The starting design was a 94-residue minibinder, modelled with one strand lying along an exposed strand of its target, a DUF3768 domain-containing protein from uncultured Tateyamaria sp. All structures and binding effects here are computational predictions that only experiments could confirm.

Target: MPDKATQIIQDANDRFRRGEPGILGQIVLTLGIAGTLEETGGAPLDVIAIVQAFDTFTEDDGPYGTHEFGSFQFAGEACFWKIDLYDNRLECGSPEATDLSKTTRVLTIMLASEY

Starting binder: HRFLLGGRRRLTAYVRHRGRVYRVDVDADAGVLTVREVEEAEAGGYVPPAILAGVPANVELPLDDFESVEFLLPVDPADPSRLVPIAHVRLRPR

Backbone model:
């Protein structure tokens, strides 16, 4: 059974990934993903929608159960997404991962070959 | 070391950190990264926030000093259907 801190972080990660308001953060794509979108005539929302709908977490996606990493397929490419939790100045890790007011998230979507 | 350059040997990006704008240049052939503070007008548009993990401005550093250098494309929060035109640089020193 995950502890309370893990459940708080997992809930915030899921809400942020799904695009819910009230969670500080930003979404970024790698140049590899941008290249795939250009080659296939796609738009950023195409890959973002897949990550928003992601629900197939396994132990291979992270050891702590916080829903901070996942693997998926897009346009025939193996891809990853990950959430990093930073302080609000984006200088180092969050001083308290369970405190949304002190935490800024960055969701990165990338090719598996880039990770 | 992980350098997400999209197959390019030279890249330039503009990033915002602590209210200031920086130009980040990577030259993969020379193996160097340059960071210098610039005026916001040089960037010509939206400048996304960056993670500059303790790298001081106005420096030239070997790429080997970093675990990874990532040129990223922030999604425009006002229009998620398109990419922001300025790459987001994330620096993670060892």
């Amino acid at each position: 059974m995950p502890d309370k801190a893990t459940q708080i972080i997992q809930d915030a990660n899921d809400r942020f990934r799904r695009g819910e308001p009230g969670i500080l953060g930003q979404i970024v794509l790698t140049l590899g993903i941008a290249g795939t979108l250009e080659e296939t005539g796609g738009a950023p929302l195409d890959v973002i929608a897949i990550v928003q709908a992601f629900d197939t977490f396994t132990e291979d996606d992270g050891p702590y159960g916080t829903h901070e990493f996942g693997s998926f397929q897009f346009a025939g490419e193996a891809c990853f997404w990950k959430i990093d939790l930073y302080d609000n100045r984006l200088e180092c890790g969050s001083p308290e991962a369970t405190d949304l007011s002190k935490t800024t998230r960055v969701l990165t979507i990338m090719l598996a070959s880039e990770y | 070391h992980r350098f997400l350059l999209g197959g390019r040997r030279r890249l330039t990006a503009y990033v915002r950190h602590r209210g200031r704008v920086y130009r980040v240049d990577v030259d993969a052939d020379a193996g160097v990264l340059t960071v210098r503070e610039v005026e916001e007008a040089e960037a010509g548009g939206y400048v996304p926030p960056a993670i500059l993990a303790g790298v001081p401005a106005n420096v030239e550093l070997p790429l080997d000093d970093f675990e990874s250098v990532e040129f990223l494309l922030p999604v425009d929060p006002a229009d998620p259907s398109r990419l922001v035109p300025i790459a987001h640089v994330r620096l993670r020193p060892r």

Binder Leu73 and Val75 made backbone hydrogen bonds to target Leu29 and Ile27, respectively. Nearby, binder Phe71, Leu72 and Leu83 covered nonpolar surface, while Arg18 and Arg90 formed salt bridges with target Glu91 and Asp84. Every mutation below is in the binder, and the starting design served as the first running best.

The first variant changed phenylalanine 71 to leucine and leucine 72 to aspartate. Phe71 had rested on target Leu31, and Leu72 on target Val28 and Thr30. The result was predicted to be a far looser binder, with no reliable placement on the target. Burying a charge against valine could be costly, though either mutation might be responsible.

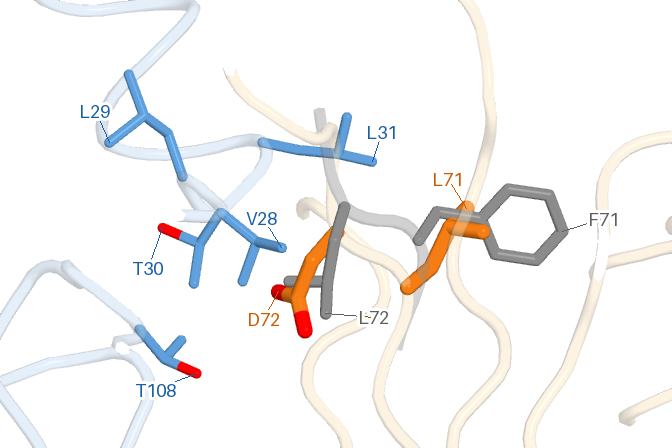
Leucine 72 to aspartate and phenylalanine 71 to leucine near target Val28, Thr30 and Leu31, with old side chains gray, new ones orange and target residues blue. In every panel, a dashed line is a polar contact in that particular model; only those that persist from model to model count as bonds in the text.

Phenylalanine 71 to leucine was next paired with leucine 83 to serine, at a residue that lay against target Leu29 and Pro44. This form was expected to grip much less tightly, and its position was uncertain. Serine would cover little of that nonpolar patch, but Leu71 was again a confounder.

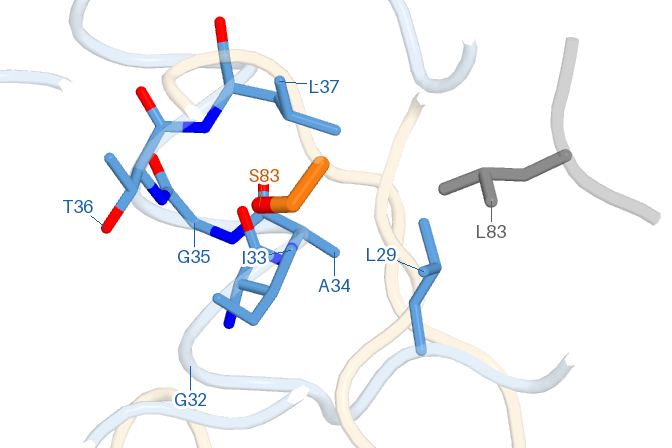
Leucine 83 to serine, overlaid on the earlier pose, near target Leu29, Ile33 and Ala34.

Leucine 4 to valine came with leucine 52 to glutamine. Leu4 had leaned on target Glu114, while Leu52 grazed target Leu90. Versus the running best, this was computed to be much the weaker binder. No dependable pose emerged, although valine's shorter reach may have contributed.

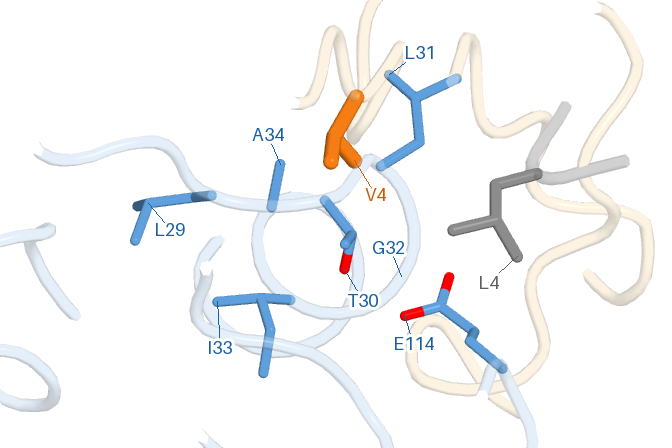
Leucine 4 to valine, overlaid on the earlier pose, near target Leu31 and Glu114.

Leucine 52 to isoleucine and arginine 82 to isoleucine altered residues that only brushed target Leu90 and Pro44, respectively. Together they shifted predicted binding very unfavorably and left the docking unresolved. Such light contacts do not explain the loss.

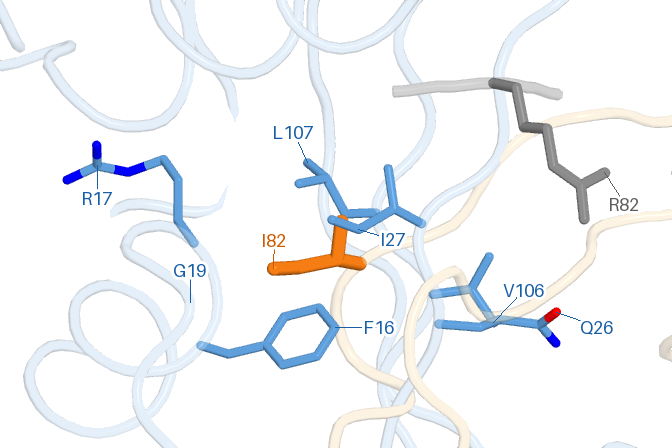
Arginine 82 to isoleucine, overlaid on the earlier pose, with target Phe16, Arg17 and Gln26.

Valine 75 to alanine was combined with arginine 90 to glutamate. Val75 had nestled among target Ile27, Leu29 and Ile48. Arg90, though near target Lys82, had paired with target Asp84 and hydrogen-bonded to Thr108. The modelled association weakened greatly, with no trustworthy pose. Lost packing and repulsion from Asp84 were both plausible causes.

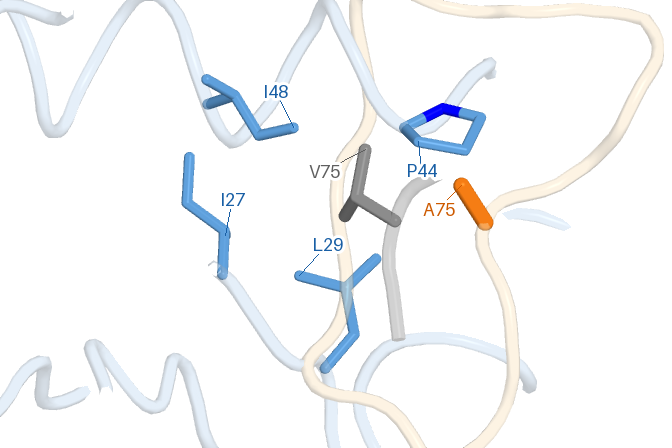
Valine 75 to alanine, overlaid on the earlier pose, near target Ile27, Leu29, Pro44 and Ile48.

Serine 81 to alanine changed a loop residue that skimmed target Ala43, Pro44 and Leu45. The result was a tighter predicted binder and became the running best. Ala81 still lightly touched the first two, and binder Val75 gained contact with target Pro44. A methyl group probably suited this nonpolar edge better than a hydroxyl.

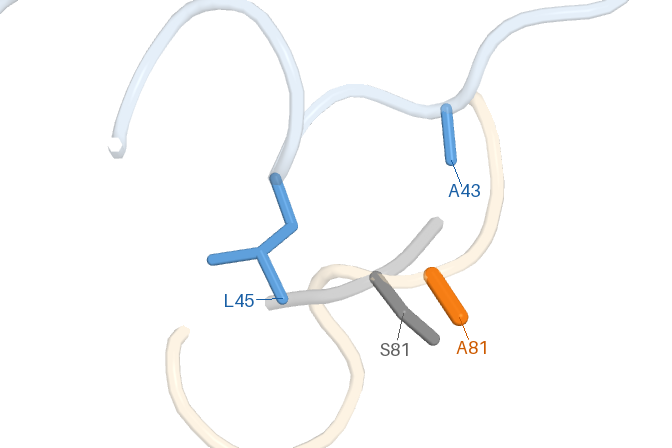
Serine 81 to alanine beside target Ala43 and Leu45.

Leucine 73 to glutamate replaced a side chain that sat against target Leu31, above the backbone bond to Leu29. This form was predicted to grip far less tightly and could not be placed with confidence. In this sequence, the strand pairing may have depended on nonpolar support at position 73.

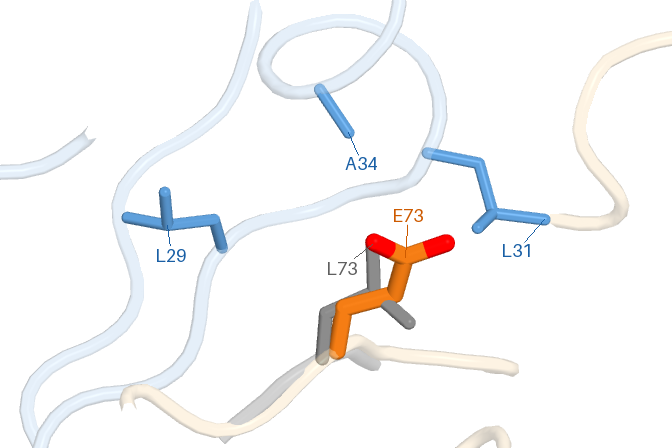
Leucine 73 to glutamate near target Leu29, Leu31 and Ala34.

Arginine 8 to serine shortened a loop residue with only a glancing contact to target Leu31. Versus the running best, it was computed to be a much weaker binder. Ser8 made no consistent target contact, and binder Phe71 no longer packed against Leu31. The arginine may have helped organize that corner.

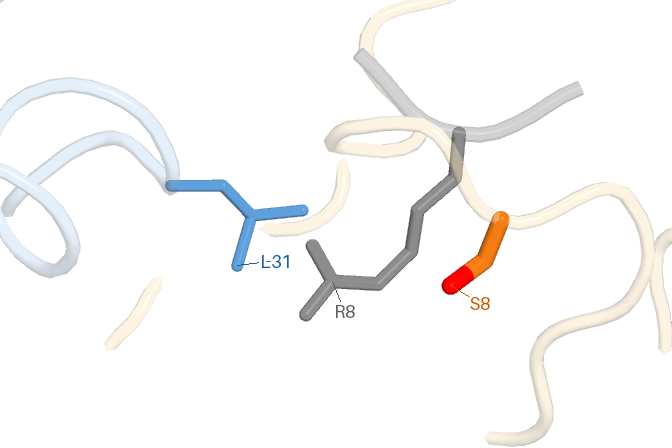
Arginine 8 to serine near target Leu31.

Leucine 73 to isoleucine returned to the residue contacting target Leu29 and Leu31. It shifted predicted binding very favorably and was carried forward with Ala81. Ile73 kept both contacts, and isoleucine's preference for strands may have steadied the pairing. Binder Pro49 gained a backbone hydrogen bond to target Gln26, His88 met target Val106, and Pro80 traded its backbone bond to target Leu45 for packing. Binder Phe71 and Val75 lost their packing against target Leu31 and Pro44, respectively.

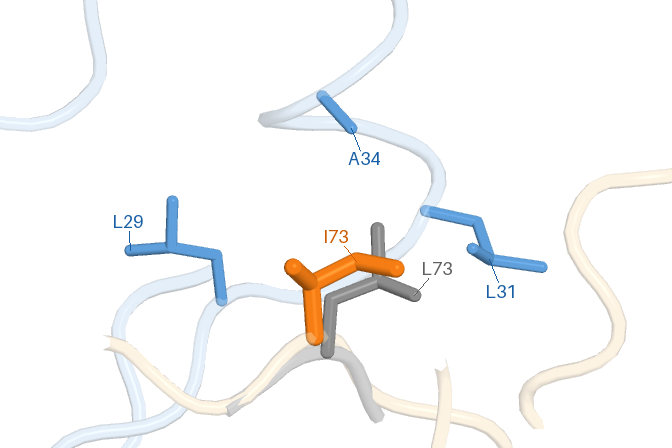
Leucine 73 to isoleucine near target Leu29, Leu31 and Ala34.

Leucine 5 to phenylalanine enlarged a loop residue at the fringe of target Leu31. Relative to the running best, it weakened the modelled association. The ring added no real packing, and the new contacts of binder Pro49, Pro80 and His88 disappeared, suggesting that its bulk nudged the binder aside.

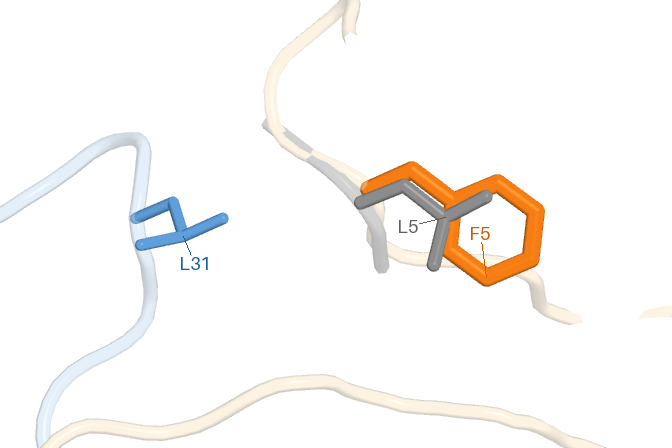
Leucine 5 to phenylalanine near target Leu31.

Proline 74 to alanine altered a strand residue in light contact with target Ile27 and Val28. The result was predicted to bind about as tightly as the running best and was not kept. Ala74 touched the same residues. Binder Leu72 gained target Leu29, while Val75 lost target Leu29 and Ile48, and His88 lost target Val106. These shifts may have roughly cancelled.

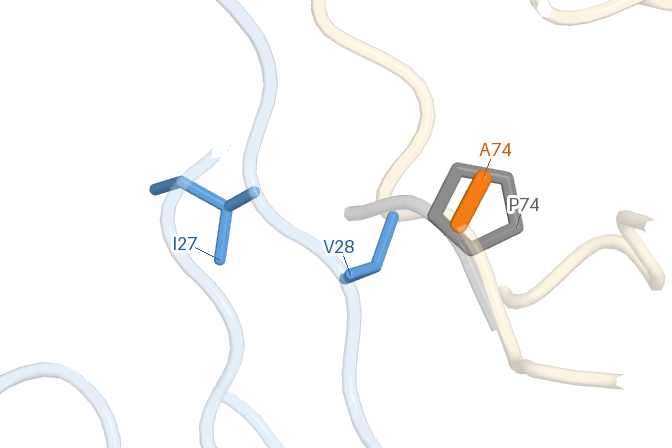
Proline 74 to alanine beside target Ile27 and Val28.

Isoleucine 73 to glutamate was then tried together with proline 74 to alanine, replacing the residue on target Leu29 and Leu31 and its neighbor by Ile27 and Val28. This form was expected to grip more tightly and became the running best. Glu73 preserved the backbone bond and the packing on Leu31. The shifts seen with Ala74 alone recurred, and binder Ile86 also reached target Val28.

Glutamate had fared badly beside Pro74, and Ala74 alone had been neutral, so context evidently mattered. Alanine restores a backbone NH and relaxes proline's constraint, perhaps letting glutamate lay its methylenes on Leu31 with its charge in water.

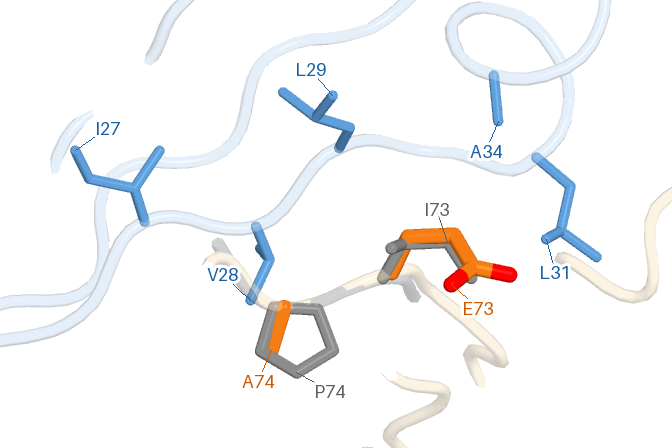
Isoleucine 73 to glutamate and proline 74 to alanine along target Ile27, Val28, Leu29 and Leu31.

Glutamate 73 to glutamine removed the charge from the side chain on target Leu31. Versus the running best, it was predicted to be about an equally good binder. Gln73 made the same contacts, suggesting the charge was dispensable, and Glu73 stayed.

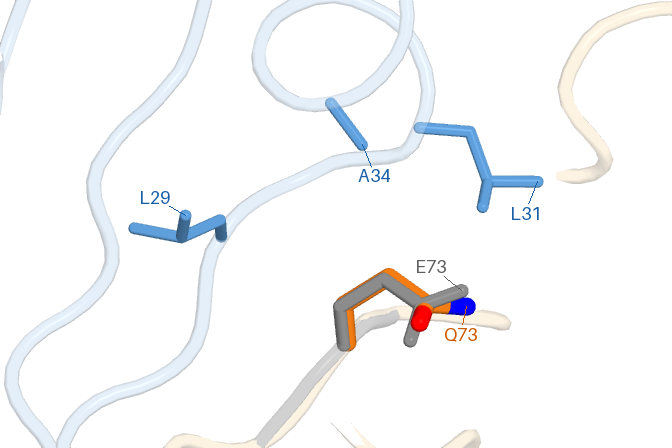
Glutamate 73 to glutamine near target Leu29, Leu31 and Ala34.

Glutamate 73 to lysine reversed the charge at that same contact. It left computed binding roughly where it was and was not adopted. Lys73 also kept the backbone bond and packing, probably because all three residues offer a similar hydrocarbon stem.

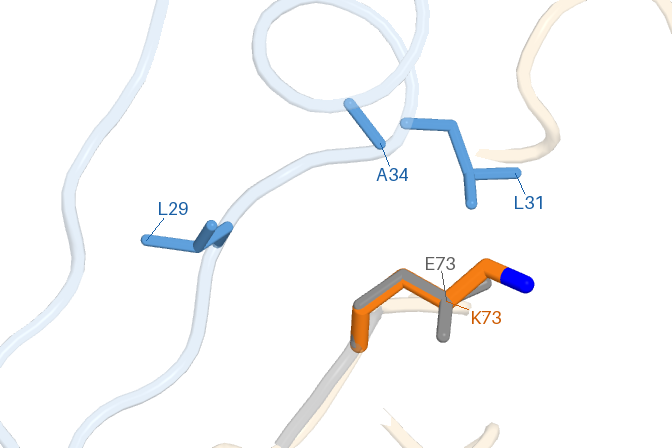
Glutamate 73 to lysine near target Leu29, Leu31 and Ala34.

Leucine 4 to asparagine put a polar group where leucine had rested on target Glu114. This weakened the predicted association. Asn4 hardly reached Glu114, and binder His88 lost a hydrogen bond to target Gln26, although Val75 regained target Ile48. Leucine likely fitted the nonpolar part of the glutamate better.

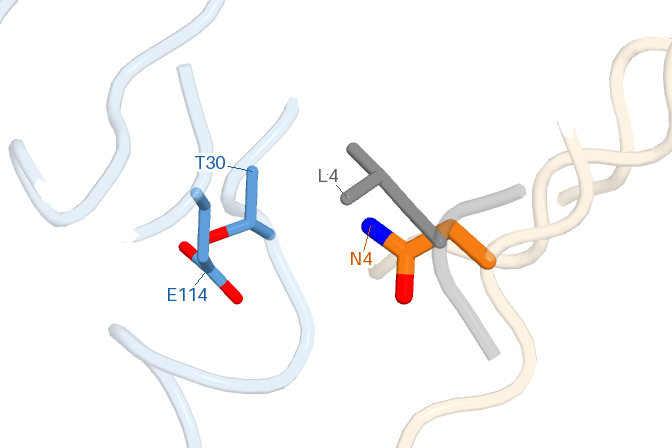
Leucine 4 to asparagine near target Thr30 and Glu114.

Glycine 6 to isoleucine came with histidine 88 to serine. Gly6 had just touched target Leu31, and His88 had hydrogen-bonded to target Gln26. The result was a far looser predicted binder. Neither new residue held a target contact, and binder Arg90 lost a hydrogen bond to target Tyr86, though Pro49 gained packing on target Gln26 and Leu90. Either a strained glycine loop or serine's short reach could account for the loss.

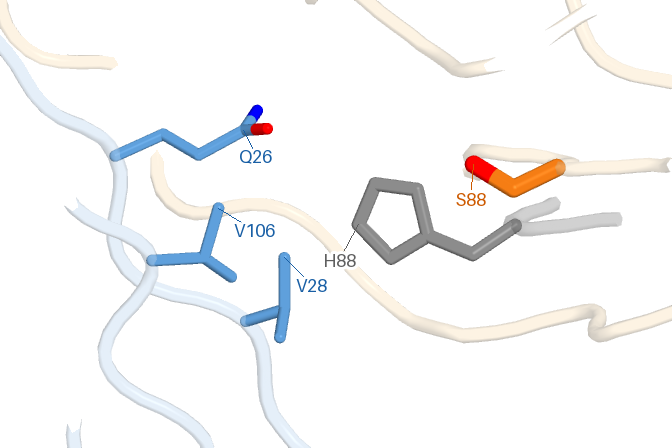
Histidine 88 to serine near target Gln26, Val28 and Val106.

Phenylalanine 71 to glutamate changed a residue that by now only grazed target Leu31. This form was computed to grip much less tightly. Glu71 still grazed Leu31, and binder Val75 regained target Ile48. However, binder Arg2 lost its hydrogen bond to the backbone of target Glu114, and Leu72 and Ile86 lost their packing on target Leu29 and Val28, respectively. The ring may have supported the binder's own structure.

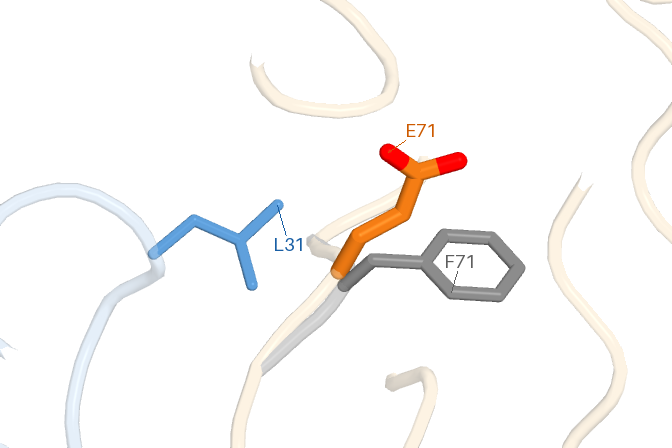
Phenylalanine 71 to glutamate near target Leu31.

The best design overall carried leucine 73 to glutamate, proline 74 to alanine and serine 81 to alanine. It had a confidently modelled interface and was predicted to bind far better than the start.

Final binder: HRFLLGGRRRLTAYVRHRGRVYRVDVDADAGVLTVREVEEAEAGGYVPPAILAGVPANVELPLDDFESVEFLEAVDPADPARLVPIAHVRLRPR

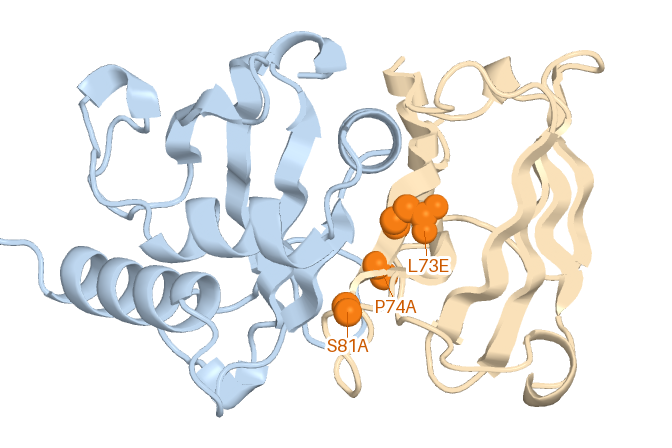
The final complex, with the target pale blue, the binder pale orange and side chains that differ from the start as orange spheres.

The predictions favor a binder that pairs its backbone with target Ile27 and Leu29 through positions 75 and 73. Position 73 did well as isoleucine beside Pro74, and better as glutamate, glutamine or lysine beside Ala74. Around that strand, the favored design kept nonpolar binder residues: Leu72 and Ile86 on target Val28, Leu83 on Leu29 and Pro44, Leu4 on Glu114, Ile51 on Tyr86 and Leu90, and a small Ala81 at the edge. Binder Arg2, Arg18, His88 and Arg90 supplied polar links to target Glu114, Glu91, Gln26 and Tyr86, respectively, though none was tested alone.

The models argue against glutamate at binder position 73 while Pro74 remains, asparagine at 4, phenylalanine at 5, serine at 8 and glutamate at 71. Those last three replaced residues that hardly touched the target, so a light contact did not make a position safe to change.